# Mutating an antibody Fv against a bacterial carrier domain

The surface covered by this antibody Fv was a patch of helices and adjoining loops, rich in arginine, on a bacterial carrier domain-containing protein. No experiment lies behind this account: the structures and the effects on binding were all computed.

Target sequence: MSVQGVSEIFGRVLRVRDVRAESDFFTLGGDSLLATRVLSAVARDYGVELSFDDFAAAPTPAALAERIASRR

Starting Fv: VH: EVQLVQSGAEVKKPGSSVKVSCKASGGSFSDYAISWVRQAPGQGLEWMGVIDRRFDLTDYAQKFQGRVTITADESTSTAYMELSSLRSEDTAVYYCARSLEPDEINVLGYWGQGTLVTVSS VL: NFMLTQPHSVSESPGKTVTISCTRSSGSIGVYYVQWYQQRPGSAPTTVIYRDDERPSGVPDRFSGSIDSSSNSASLTISGLKTEDEADYYCQSTDSSSPAAVFGGGTKLTVL

Residues are numbered sequentially along each chain, without an antibody numbering scheme. Binder residues are marked VH or VL.

In the starting model, VH faced the target's helical residues Arg12, Arg37 and Arg44, while VL lay mainly along the target loop formed by Arg15, Val16 and Arg17. Each variant carried one mutation and was compared with the current lead, the best design up to that point.

## VL Ser96 to Ile

Mutating VL Ser96 to Ile was predicted to impair binding. This CDR-L3 serine only grazed target Leu14, Arg15 and Gly29. The variant could not be placed reliably on the target, so its contacts offered no explanation, although isoleucine may have been too bulky or have lacked a useful hydroxyl. The starting design remained the current lead.

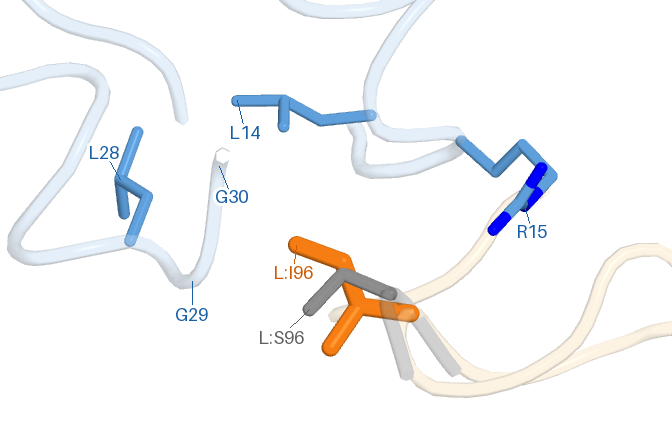
VL Ser96 to Ile beside target Leu14, Arg15 and Gly29, with the old side chain in gray, the new one in orange and target residues in blue. In every panel, a dashed line is a polar contact in that particular model; some don't hold up in repeat predictions, and the text doesn't count them.

## VL Ser96 to Thr

The VL Ser96 to Thr variant scored above the current lead. Where serine had made only glancing contact, threonine packed against target Leu14 and hydrogen-bonded to its backbone, while its own backbone bonded to target Arg15. Threonine keeps the hydroxyl and adds just a methyl group, which probably filled a small space that isoleucine did not suit. This variant became the current lead.

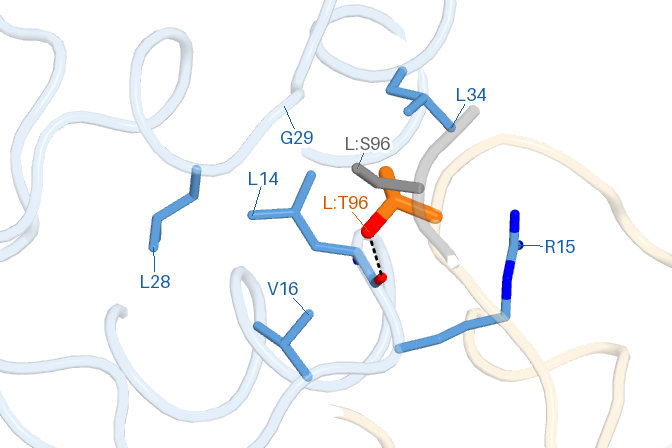
VL Ser96 to Thr, with target Leu14, Arg15 and Gly29.

## VL Gly30 to Ser

Changing VL Gly30 to Ser left predicted binding essentially unchanged. At this CDR-L1 position, both residues merely brushed target Arg17, and the added hydroxyl found no partner on the target. Glycine was retained.

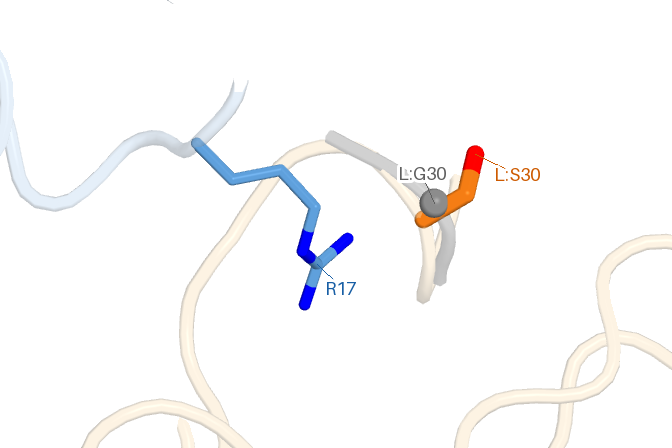
VL Gly30 to Ser, next to target Arg17.

## VL Tyr33 to Trp

With VL Tyr33 mutated to Trp, the design scored about level with the current lead. The CDR-L1 tyrosine lay against target Arg15, Val16 and Arg17, pairing backbone to backbone with Arg15 and hydrogen-bonding to the backbone of Val16. Tryptophan reproduced all of this, suggesting that either aromatic side chain could cover the loop. The mutation was not carried forward.

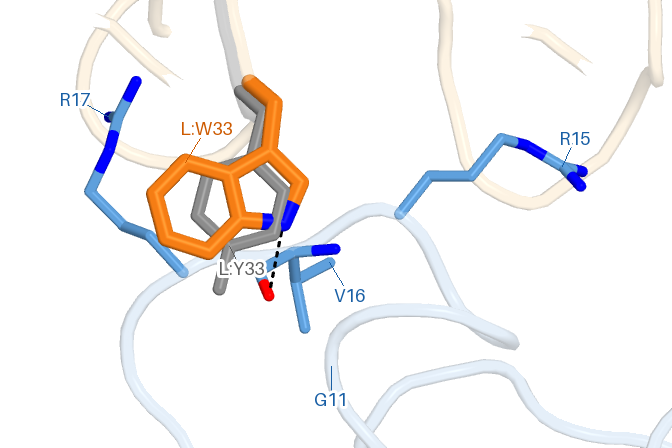
VL Tyr33 to Trp, with target Gly11, Arg15, Val16 and Arg17.

## VL Tyr33 to Gly

Predicted binding was far weaker when VL Tyr33 was changed to Gly. The ring that had rested along target Arg15 to Arg17 was gone, and no dependable model of the complex emerged. Glycine can still make backbone hydrogen bonds, so the likely costs were lost packing and a more flexible CDR-L1. Tyrosine stayed.

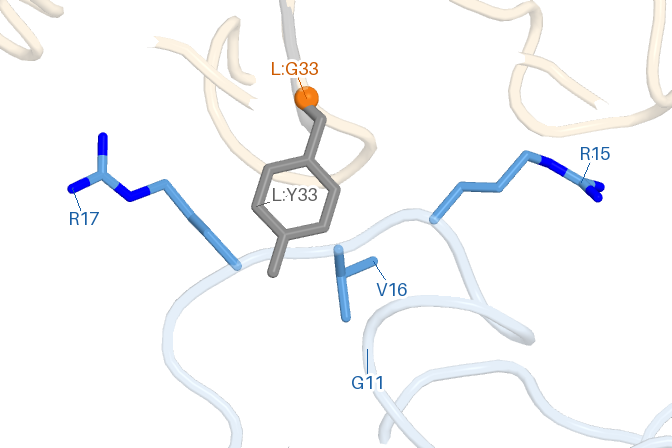
VL Tyr33 to Gly, laid onto the earlier design's pose beside target Gly11, Arg15, Val16 and Arg17.

## VH Asp103 to Asn

The predicted effect of VH Asp103 to Asn was strongly negative. The CDR-H3 aspartate had formed salt bridges with target Arg12 and Arg44, despite lying near target Asp45. How the variant sat on the target was uncertain. Because asparagine is almost the same size but neutral, the result pointed to the negative charge as the important property. The mutation was discarded.

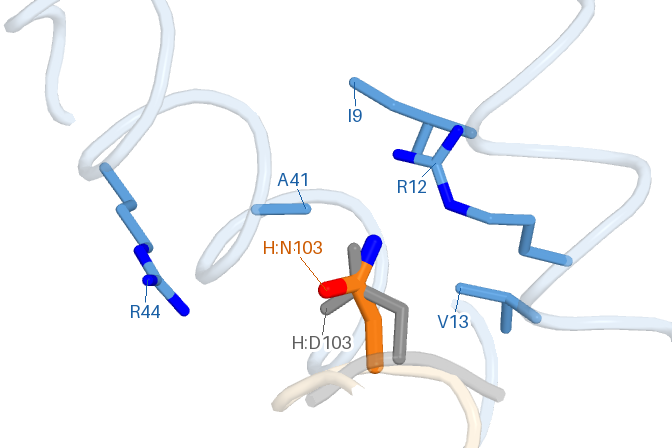
VH Asp103 to Asn, among target Arg12, Val13, Ala41 and Arg44.

## VL Tyr33 to Gln

The VL Tyr33 to Gln variant was expected to be a weaker binder. Glutamine kept the same hydrogen bonds and still lay against target Arg15, Val16 and Arg17, so the contacts alone did not explain the decline. A flexible chain may have reached the loop without covering it as well as a flat, rigid ring. The current lead was kept.

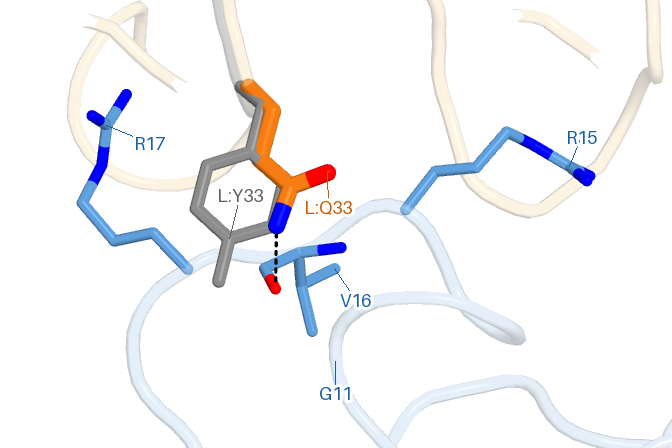
VL Tyr33 to Gln, shown with target Gly11, Arg15, Val16 and Arg17.

## VL Thr94 to Ser

Mutating VL Thr94 to Ser was predicted to improve binding. In CDR-L3, threonine had packed against target Arg15, which the smaller serine hardly reached. Elsewhere, VL Arg51 gained packing with target Arg12, and the framework residue VL Ile67 with target Arg17. Removing a methyl group may have let the wider interface settle more favorably, even as the local contact loosened. The mutation joined VL Thr96 in the current lead.

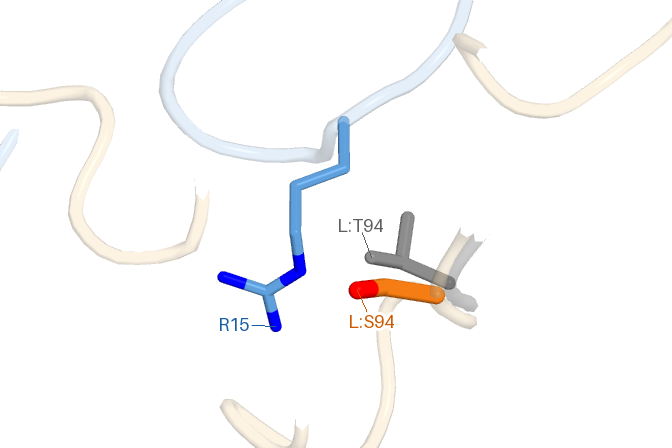
VL Thr94 to Ser, beside target Arg15.

## VL Gly30 to Ser, with VL Ser94 present

Repeated in the new lead, VL Gly30 to Ser again had a neutral predicted effect. Both residues now hydrogen-bonded to target Arg17 through their backbone, an interaction that needs no side chain. Packing between VL Arg51 and target Arg12 disappeared at no evident cost. The lead kept its glycine.

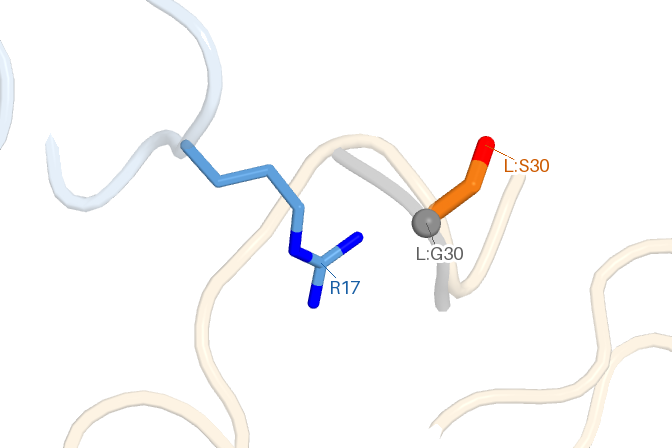
VL Gly30 to Ser, with target Arg17.

## VL Tyr32 to Arg

The VL Tyr32 to Arg variant scored far below the current lead. This CDR-L1 tyrosine had rested on target Val16, with its backbone bonded to target Arg17. The variant's position on the target could not be modelled with confidence. Plausibly, it both gave up an aromatic surface suited to valine and brought positive charge toward an already positive loop. It was set aside.

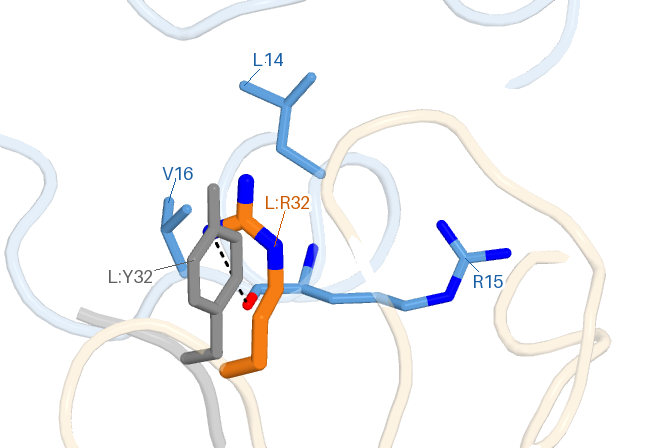
VL Tyr32 to Arg, near target Leu14, Arg15 and Val16.

## VL Val31 to Thr

Mutating VL Val31 to Thr made no appreciable difference to predicted binding. Threonine, similar in shape to valine, preserved this CDR-L1 position's packing against target Val16 and its backbone pairing with target Arg17. Neighboring VL Tyr32 lost its backbone hydrogen bond to that arginine, apparently with little consequence. Valine was retained.

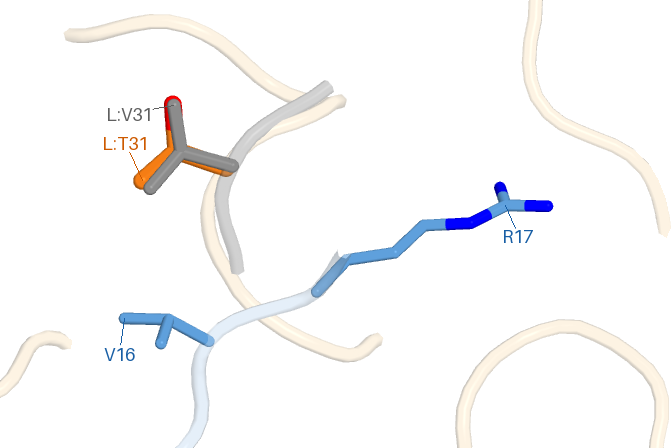
VL Val31 to Thr, alongside target Val16 and Arg17.

## VL Arg51 to Tyr

The VL Arg51 to Tyr variant scored on a par with the current lead. Tyrosine kept the CDR-L2 packing against target Arg12 while removing a close approach of like charges. VH Glu101 also gained packing with target Arg12, but VH Asn106 lost its contact with target Arg15. These changes may have offset one another, and the mutation was not adopted.

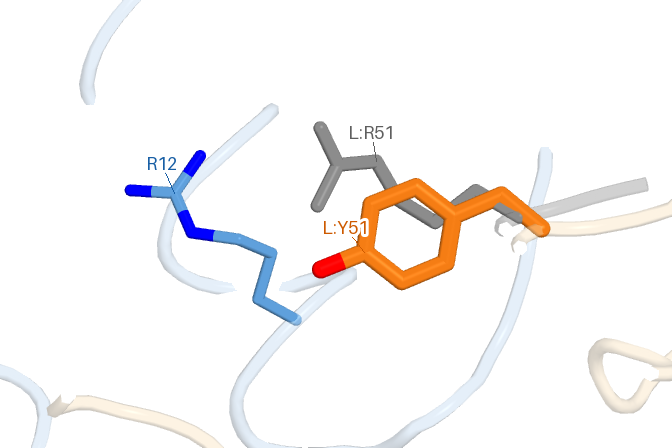
VL Arg51 to Tyr, next to target Arg12.

## VL Thr96 to Ser

Reverting VL Thr96 to Ser gave weaker predicted binding. In this background serine kept the hydrogen bonds to target Leu14 and Arg15 and the contact with target Gly29, but it no longer packed against Leu14. Backbone hydrogen bonds from VL Ile29, Gly30 and Tyr32 to target Arg17 were also lost. This supported the idea that threonine's methyl group helped seat VL along the loop, and threonine stayed.

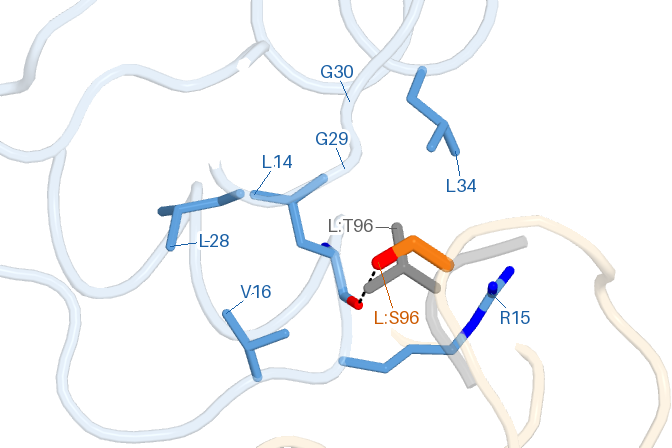
VL Thr96 to Ser, with target Leu14, Arg15 and Gly29.

## VH Asn106 to Thr

For VH Asn106 to Thr, the predicted effect was positive. Both residues packed against target Arg15 from CDR-H3. The visible gain came elsewhere in that CDR, where VH Glu101 formed a salt bridge with target Arg12, as it had in the starting model. Threonine's branched side chain restricts the backbone and may have favored a loop shape that allowed this pairing. The variant became the current lead.

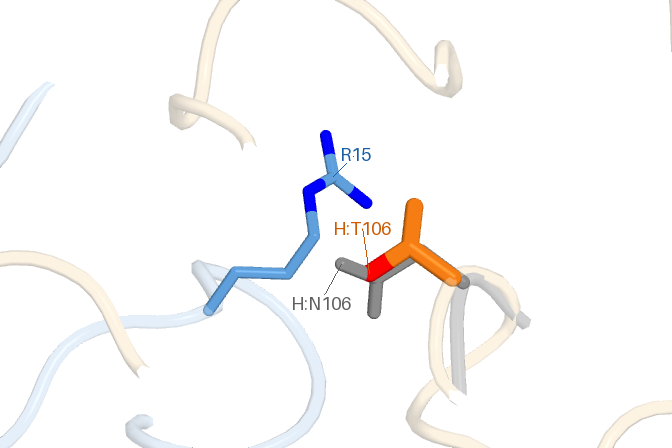
VH Asn106 to Thr, beside target Arg15.

## VL Ser98 to Gly

Changing VL Ser98 to Gly was predicted to impair binding. The backbone hydrogen bond to target Arg15 survived, so no lost contact accounted for the result. Glycine may have made CDR-L3 more mobile and thus costlier to hold in its bound shape. Serine was kept.

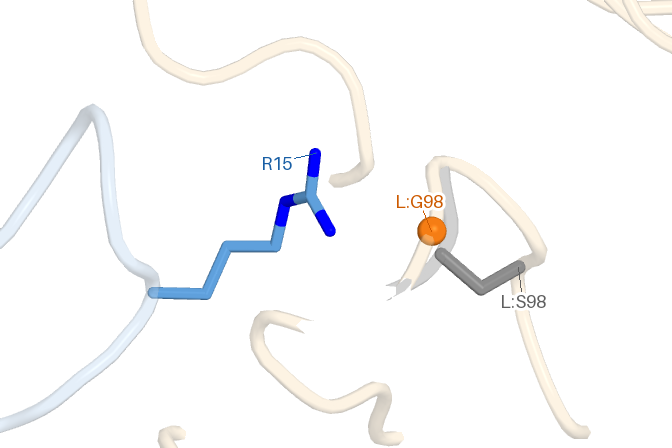
VL Ser98 to Gly, near target Arg15.

## VL Tyr33 to Asn

Mutation of VL Tyr33 to Asn was expected to give a much weaker binder. No trustworthy arrangement of the complex was found to compare with tyrosine's contacts along target Arg15 to Arg17. Asparagine is shorter than glutamine, and the series at this position suggested a need for both reach and breadth: the aromatic residues had both, glutamine only reach, and asparagine and glycine neither. The lead was unchanged.

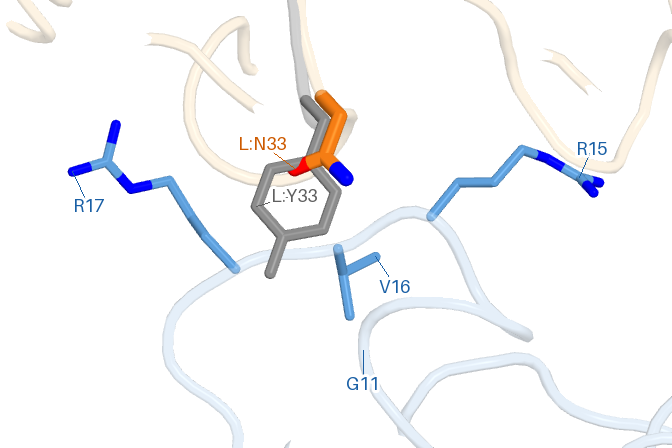
VL Tyr33 to Asn, superimposed on the earlier design's pose with target Gly11, Arg15, Val16 and Arg17.

## VH Arg54 to Ser

Predicted binding held steady when VH Arg54 was mutated to Ser. The CDR-H2 arginine had sat near the like-charged target Arg37, whereas serine made no consistent contact. VH Asp103 gained packing with target Val13 and VL Tyr33 with target Gly11, but the salt bridge from VH Glu101 to target Arg12 was lost. Any relief of repulsion may have been small or cancelled out, and the mutation was not carried forward.

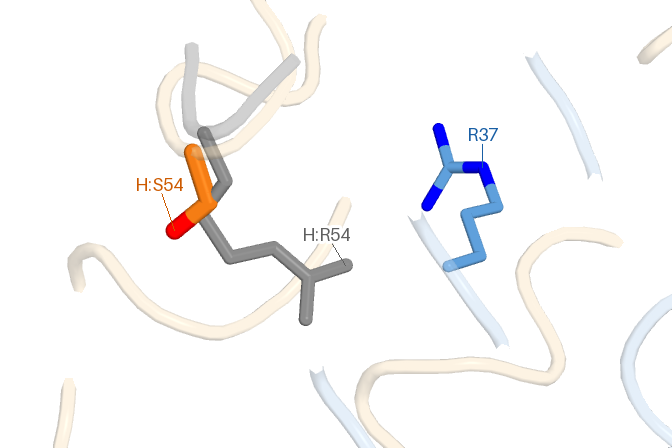
VH Arg54 to Ser, with target Arg37.

## VL Asp95 to Glu

The VL Asp95 to Glu variant was expected to be a stronger binder. Both acidic residues hydrogen-bonded to target Arg15 through their CDR-L3 backbone, and the only change elsewhere was a loss of packing between VL Val31 and target Val16. The contacts therefore left the gain unexplained, though the longer side chain may have placed its charge more favorably. The mutation was kept.

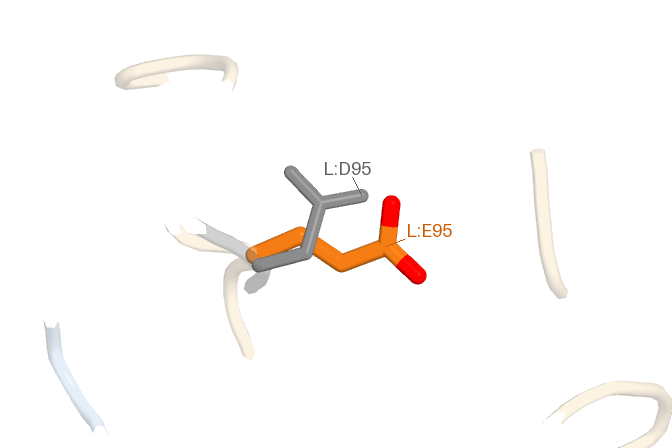
Close-up of VL Asp95 to Glu, with no target residue near enough to be drawn.

## VL Ser94, Glu95 and Thr96 with VH Thr106

That last variant was the best design overall, with predicted binding far stronger than at the start and a confidently modelled interface. It combined VL Thr94 to Ser, VL Asp95 to Glu, VL Ser96 to Thr and VH Asn106 to Thr, all modest changes of side chain in CDR-L3 or CDR-H3.

Final Fv: VH: EVQLVQSGAEVKKPGSSVKVSCKASGGSFSDYAISWVRQAPGQGLEWMGVIDRRFDLTDYAQKFQGRVTITADESTSTAYMELSSLRSEDTAVYYCARSLEPDEITVLGYWGQGTLVTVSS VL: NFMLTQPHSVSESPGKTVTISCTRSSGSIGVYYVQWYQQRPGSAPTTVIYRDDERPSGVPDRFSGSIDSSSNSASLTISGLKTEDEADYYCQSSETSSPAAVFGGGTKLTVL

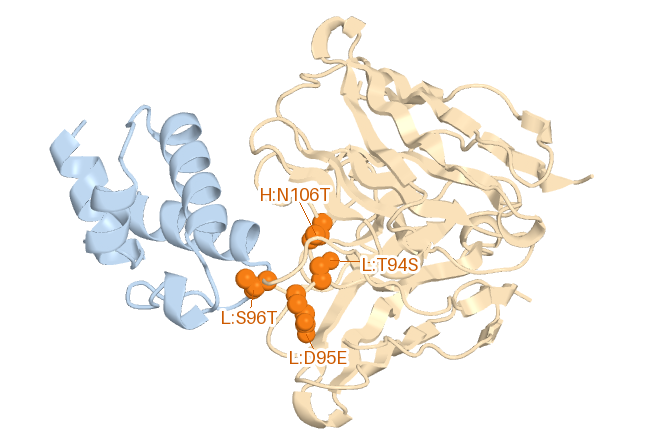
The whole final complex, with the target in pale blue, the binder in pale orange and side chains that differ from the start as orange spheres.

## What this target wants from a binder

Against the target's helices, the predictions favored negative charge at VH position 103, where aspartate bridged target Arg12 and Arg44 and its neutral counterpart fared far worse. The final model also paired VH Glu101 with target Arg12, VH Asp52 with target Arg37 and VL Asp52 with target Arg17, and laid VH Phe55 across target Thr36, Arg37 and Ser40. No variant tested those binder positions.

Along the target stretch from Leu14 to Arg17, the predictions favored backbone hydrogen bonds supported by well-fitted side chains. That meant an aromatic residue at VL position 33, tyrosine at VL position 32 against target Val16, and threonine at VL position 96 against target Leu14. VL Ser94, VL Glu95 and VH Thr106 were also preferred, possibly through indirect effects.

The changes to avoid, according to the predictions, were neutralizing VH Asp103, removing the ring at VL position 33, and placing arginine at VL position 32, isoleucine at VL position 96 or glycine at VL position 98. Removing positive charge at VL Arg51 or VH Arg54 brought no predicted gain, despite the nearby target arginines. The predictions favored keeping the acidic and aromatic anchors and making small adjustments of shape around them.